# Shaping a nanobody against the mitochondrial 10 kDa heat shock protein

The target was the mitochondrial 10 kDa heat shock protein, which helps the chaperonin Hsp60 fold other proteins.

Target sequence: MATKLKSAKSIVPLLDRILVQRIKADTKTASGIFLPEKSVEKLSEGRVISVGKGGYNKEGKLAQPSVAVGDRVLLPAYGGSNIKVGEEEYSLYRDHELLAIIKE

The binder began as this 125-residue nanobody: QVQLVESGGGSVQAGGSLRLSCAASGSTISRYTMGWFRQAPGKEREGVAALSGGFGKTYYANSVKGRFTVSLDNAKNTVYLQMNSLKPEDTALYYCAALRIYFPDDIDPEDVDYWGQGTQVTVSA

Modelled complex:
Amino acid sequence: MATKLKSAKSIVPLLDRILVQRIKADTKTASGIFLPEKSVEKLSEGRVISVGKGGYNKEGKLAQPSVAVGDRVLLPAYGGSNIKVGEEEYSLYRDHELLAIIKE
Amino acid sequence: QVQLVESGGGSVQAGGSLRLSCAASGSTISRYTMGWFRQAPGKEREGVAALSGGFGKTYYANSVKGRFTVSLDNAKNTVYLQMNSLKPEDTALYYCAALRIYFPDDIDPEDVDYWGQGTQVTVSA
């Protein structure tokens, strides 16, 4: 049996890739009624768990990612590469695929 | 390339206080999880405290909770470790560290991307 990944620490993003843990939006209404799946699709957020060293530009220089460890980010509706580590779900994105940093 | 330079170590009697500083160059500390590690003679390097600059989340080892406080000054690109109520068992070489990974529970030396050279803290009985 291969050793199960003990955490997201075992995933080291290459180049400008960003490892993100998804944050689910609240699906309940004020009355406690569960919202349909379609009504929650417009909000997708994540927390940046780790960042790659960055991507190389045409001149061979390393360009750092636009986000930093711990950032809260707005995610696109589609895309990313999904990874399950135990019960937790993560997604890998290229830097340019992230939509925004959400300031707290 | 990030360079980290610690300062503020020294000798103090038990019950005293010290404040360590770690000045960073080559990148902005808010892009990293900034941590403090220590290594006592004959022991392995252990995590002491950490702070994620992007979210402000902190971590403290159980042995230092309530006594140590980690903070940062983005304008000076510097992270601090305020150490109060020092005990002889806090005697160690203290290292500043930068990590490109966020962990809410603890920090491991194996995950460190950049190390400082360390500053000695000695607490006499």
């Amino acid at each position: 049996m291969a050793t199960k990944l003990k955490s997201a620490k075992s995933i080291v993003p290459l180049l400008d890739r960003i490892l993100v843990q998804r944050i689910k939006a609240d699906t309940k209404t004020a009355s406690g009624i569960f919202l349909p799946e379609k009504s929650v699709e417009k909000l997708s957020e994540g927390r940046v768990i780790s960042v790659g060293k960055g991507g190389y530009n045409k001149e061979g220089k390393l360009a750092q990612p636009s986000v930093a460890v711990g950032d809260r980010v707005l995610l696109p509706a589609y895309g990313g590469s999904n990874i399950k580590v135990g019960e937790e779900e993560y997604s890998l994105y290229r830097d340019h695929e992230l939509l925004a940093i959400i300031k707290e | 390339q990030v360079q980290l330079v610690e300062s503020g170590g020294g000798s103090v009697q038990a019950g005293g206080s010290l404040r360590l500083s770690c000045a960073a160059s080559g990148s902005t500390i808010s892009r990293y999880t900034m941590g403090w590690f220590r290594q006592a003679p004959g022991k392995e390097r252990e995590g002491v405290a950490a702070l994620s600059g992007g979210f402000g989340k902190t971590y403290y080892a159980n042995s230092v909770k309530g006594r140590f406080t980690v903070s940062l000054d983005n304008a000076k690109n510097t992270v601090y470790l305020q150490m109060n109520s020092l005990k002889p068992e806090d005697t160690a070489l203290y290292y500043c560290a930068a990590l490109r990974i966020y962990f809410p529970d603890d920090i491991d030396p194996e995950d460190v991307d950049y190390w400082g050279q360390g500053t000695q803290v000695t607490v006499s009985a």

The site on the target centered on the R47–V51 strand and the mostly looped Q64–D71 stretch, with K9 on a nearby helix. Numbering runs sequentially along each chain, without an antibody scheme. All structures and outcomes here were computed, not measured experimentally.

Each variant made one swap in the best nanobody so far, called the parent.

## 1. Y102R

Under Y102R, predicted affinity for the target went down. The CDR3 tyrosine had rested against target R47, I49 and V69 and shared a backbone hydrogen bond with I49. Arginine could not be placed reliably, though a positive charge plausibly suited neither the hydrophobic patch nor R47.

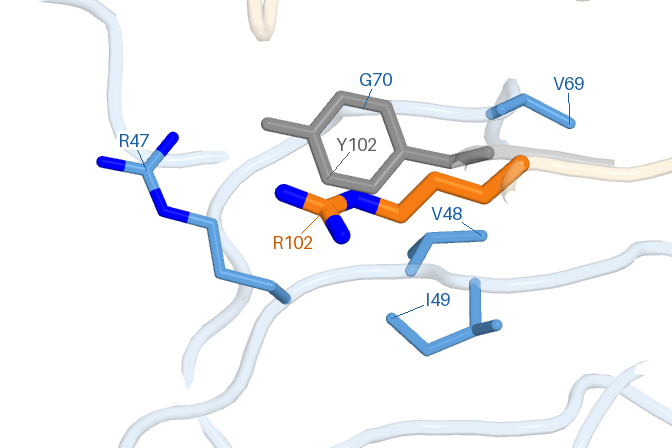
Y102R, with the old side chain in gray, the new one in orange, and target R47, I49 and V69 in blue. The close-ups each come from a single predicted structure, whose polar contacts are dashed; the discussion ignores those that don't recur across predictions.

## 2. R31H

For the R31H variant, modelled affinity held steady. In CDR1, histidine gave up arginine's contacts with target Q64, kept those with P65 and A68, and added a backbone hydrogen bond with V69. The losses and gain may have cancelled, and the starting design remained the parent.

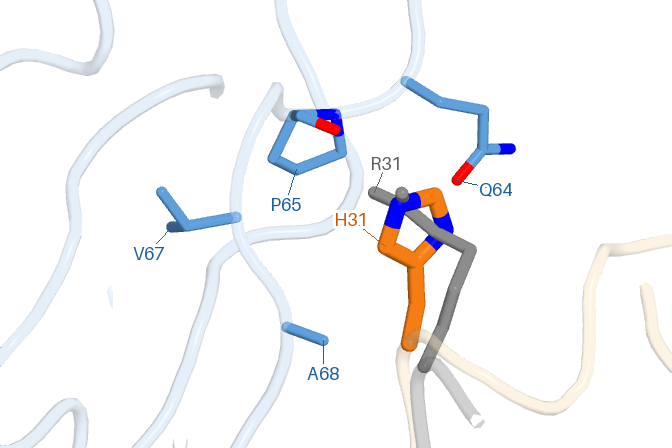
R31H beside target Q64, P65 and A68.

## 3. F55N

With F55N in the binder, predicted binding improved greatly. The CDR2 phenylalanine had leaned on target R47 and G70, whereas asparagine touched only G70. Elsewhere, binder R31 gained a backbone hydrogen bond with target V69. A smaller, polar side chain may have let the neighboring loops settle more closely. This variant became the parent.

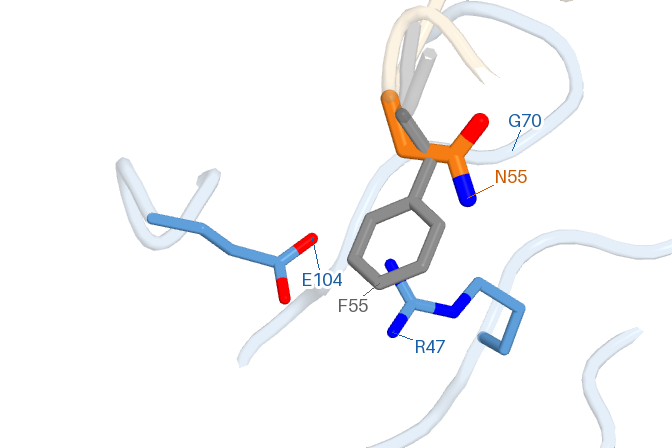
F55N near target R47, G70 and E104.

## 4. R100L

The R100L variant showed poorer computed binding. Leucine preserved this CDR3 position's packing against target V51 and K53, along with the backbone pairing to V51. However, its hydrocarbon side chain could not replace arginine's additional hydrogen bond to the V51 backbone, a likely reason for the decline. Binder R31 also lost its packing against target A68.

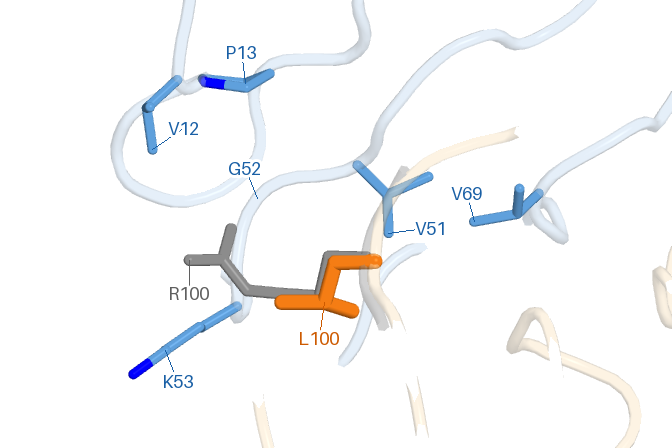
R100L beside target V51, G52 and K53.

## 5. I101L

The predicted affinity with I101L roughly equalled the parent's. Isoleucine in CDR3 had contacted target K9 and S50, while leucine, which branches farther from the backbone, met only K9. The S50 contact appeared dispensable, and the parent kept isoleucine.

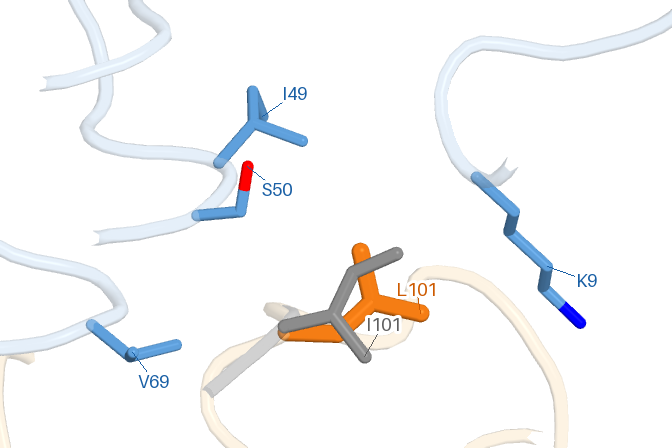
I101L with target K9, I49 and S50.

## 6. S30G

When S30G was introduced, modelled binding was essentially unchanged. Serine in CDR1 only grazed target A68, as did glycine, suggesting that the hydroxyl contributed little. The swap was not retained.

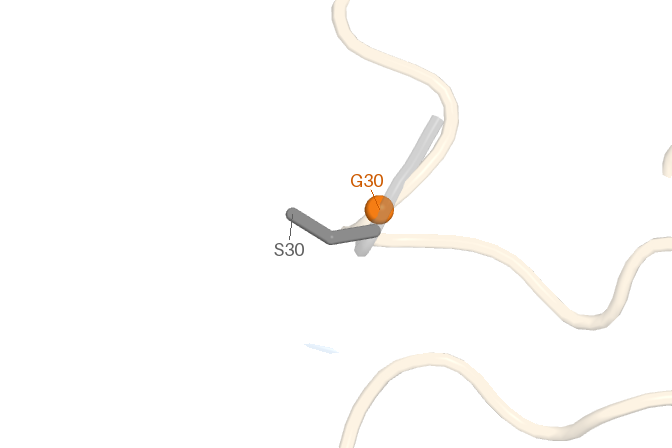
S30G, with no target residue close enough to draw.

## 7. R100G

Under R100G, predicted affinity fell sharply. Arginine's hydrogen bonds to target V51 and its packing against V51 and K53 vanished, leaving glycine just brushing I49, S50 and V69.

The damage spread: binder S52 lost its hydrogen bond to target V69, and binder N55 and I101 lost their packing against target G70 and S50, respectively. Since leucine had preserved the backbone pairing and cost less, side-chain bulk here probably helped seat the wider interface.

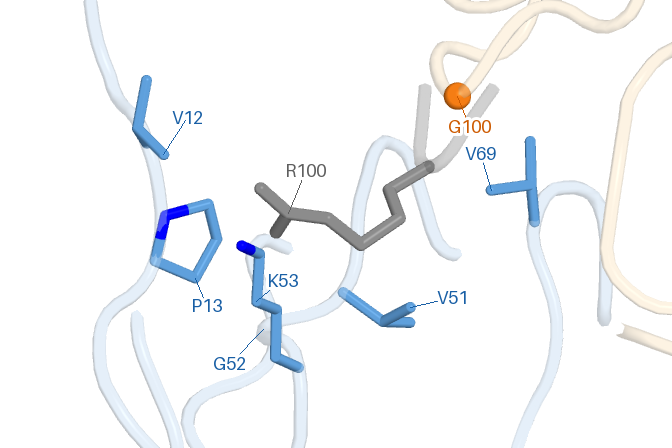
R100G near target V51, K53 and V69.

## 8. G53L

For the G53L variant, computed affinity declined steeply. The CDR2 glycine had lightly touched target A68 and V69. Leucine found no stable contact, and binder R31 stopped packing against target Q64. The loop may have lacked room for a large side chain, though the contacts alone did not explain so large a drop.

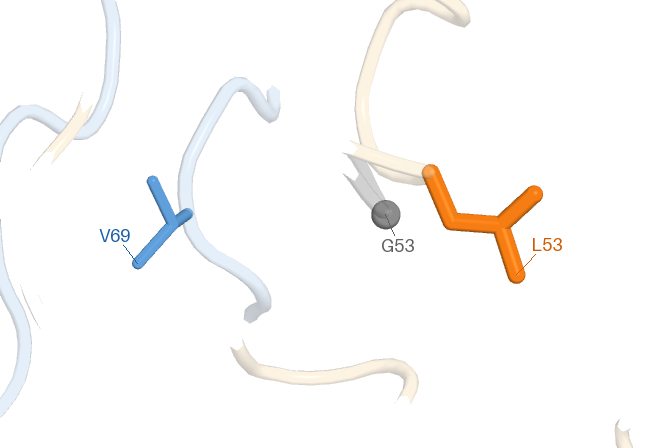
G53L next to target V69.

## 9. S27L

Once S27L was introduced, predicted binding improved. Serine in CDR1 had hydrogen-bonded to target Q64, which leucine scarcely reached. Its neighbors changed too: the backbone of binder G26 gained a hydrogen bond to Q64, and binder Y32 settled against target V51 and Q64, while binder R31 lost its Q64 packing.

The benefit therefore seemed to come from a rearranged loop more than from leucine's own contact. The parent now carried S27L+F55N.

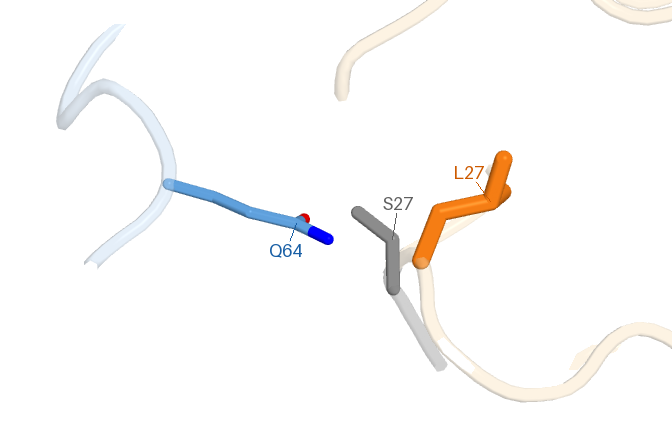
S27L beside target Q64.

## 10. G53A

The G53A variant showed about the same modelled binding as the parent. Like glycine, alanine skimmed target A68 and V69, although binder R31 lost its packing against A68. A methyl group apparently fitted where leucine had not, but glycine stayed.

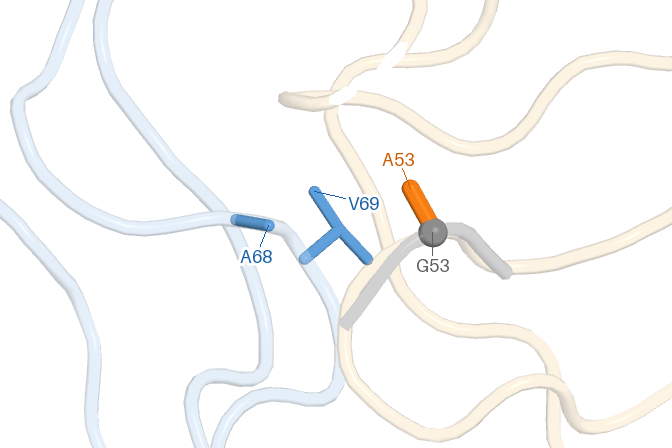
G53A near target A68 and V69.

## 11. R31L

The predicted affinity conferred by R31L exceeded the parent's. Leucine surrendered arginine's hydrogen bond to the target P65 backbone, kept the A68 packing and V69 backbone bond, and added packing against Q64. Binder T28 gained a hydrogen bond to target Q64, while binder G26 lost its bond and Y32 its packing there.

A compact hydrophobic side chain may have fitted the surface between target Q64 and A68 better than a long, charged one. The parent became S27L+R31L+F55N.

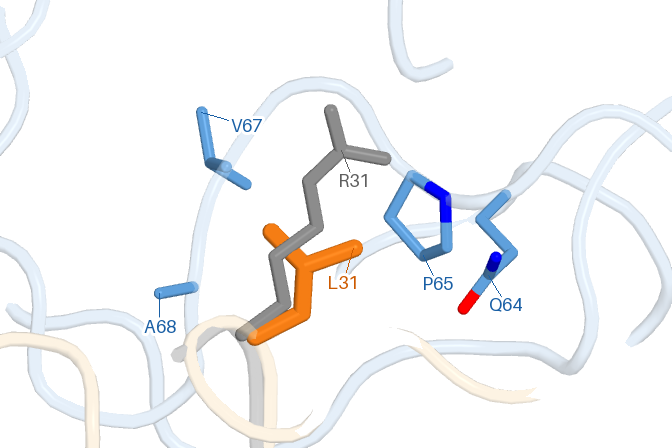
R31L with target Q64, P65 and A68.

## 12. I101M

When I101M entered the parent, computed binding hardly changed. Isoleucine had been contacting target K9, I49 and S50, and the more flexible methionine kept K9 and S50. Losing I49 had little apparent cost, but the swap was not carried forward.

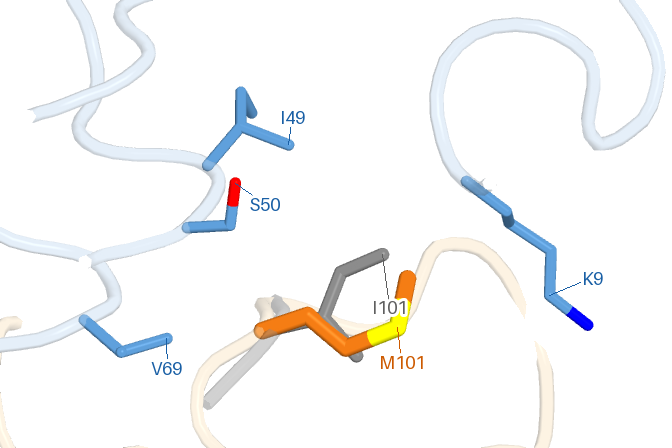
I101M beside target K9, I49 and S50.

## 13. D108E

Under D108E, predicted affinity held steady. The CDR3 aspartate had formed a salt bridge with target K9, whereas the longer glutamate made only glancing contact. Binder D111, another partner for that lysine, may have made the bridge redundant. Aspartate stayed.

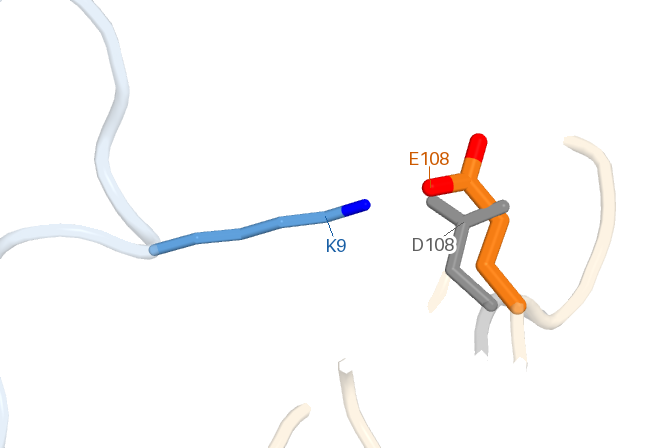
D108E near target K9.

## 14. I101Q

For the I101Q variant, modelled affinity stayed level. Of isoleucine's contacts with target K9, I49 and S50, polar glutamine retained only S50. Together with the leucine and methionine results, this suggested that hydrophobic packing here mattered little. The parent was unchanged.

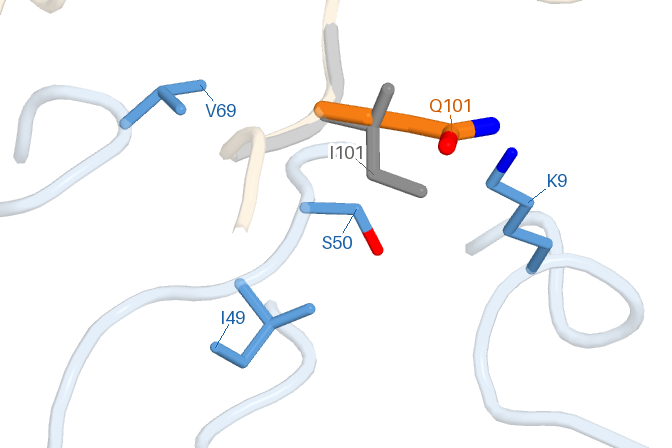
I101Q with target K9, I49 and S50.

## 15. N55D

With N55D in place, predicted binding stayed about the same. Aspartate lay against target G70 just as asparagine had, while binder D108 lost its salt bridge with target K9. Small size and polarity seemed to matter more than charge at position 55, and asparagine remained.

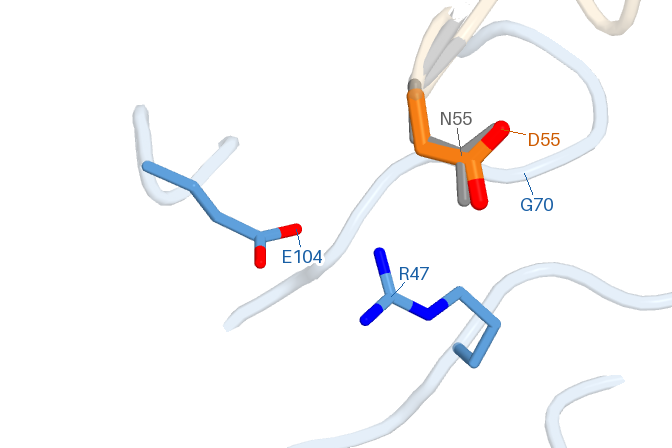
N55D near target R47, G70 and E104.

## 16. L31Y

The L31Y variant showed poorer predicted binding. Tyrosine kept the packing against target A68 and the backbone bond with V69, but traded leucine's Q64 contact for V67. The larger ring may have fitted this surface less well, so leucine stayed.

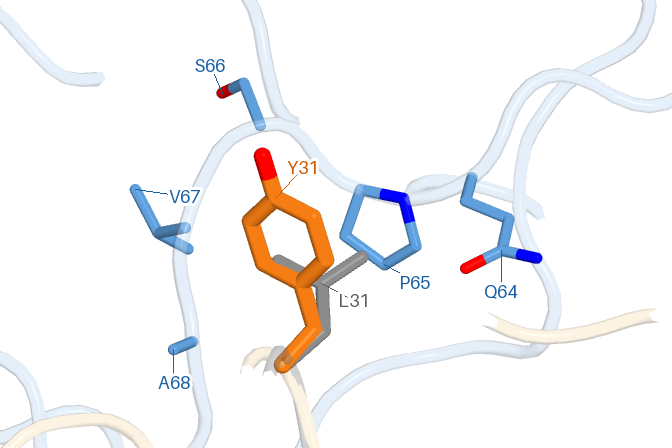
L31Y beside target Q64, V67 and A68.

## What this target wants from a binder

The best design was S27L+R31L+F55N, predicted to bind far better than the starting nanobody, with a confidently modelled interface.

Final sequence: QVQLVESGGGSVQAGGSLRLSCAASGLTISLYTMGWFRQAPGKEREGVAALSGGNGKTYYANSVKGRFTVSLDNAKNTVYLQMNSLKPEDTALYYCAALRIYFPDDIDPEDVDYWGQGTQVTVSA

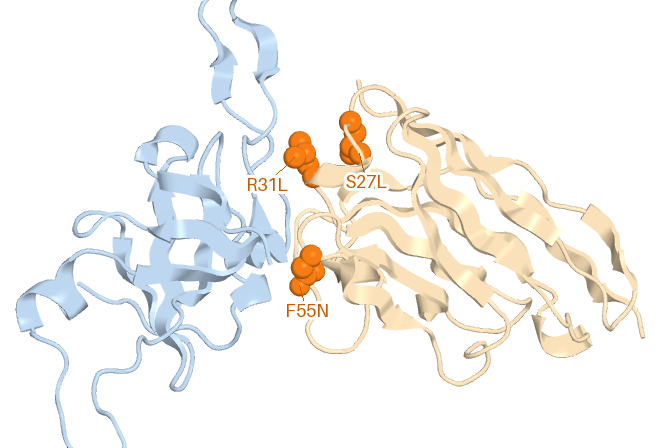
The final complex, with the target in pale blue, the binder in pale orange, and the S27L+R31L+F55N side chains as orange spheres.

The predictions favored a binder that hydrogen-bonds to the target's exposed backbone. Binder R100 and Y102 paired with target V51 and I49, while binder L31, S52 and G54 converged on target V69. Around that core, binder T28 and Y32 engaged target Q64, and binder D108 and D111 met target K9.

In CDR3, the models preferred arginine at 100, which supplied both packing and a side-chain hydrogen bond, and aromatic tyrosine at 102. In CDR1, they preferred leucine at 31 for packing and at 27, probably for its effect on the loop. In CDR2, they favored small residues: glycine or alanine at 53, and asparagine or aspartate at 55. Binder positions 30, 101 and 108 tolerated the swaps tried.

The predictions argued against bulk at binder positions 53 and 55, tyrosine in place of leucine at 31, arginine at 102, and trimming the side chain at 100.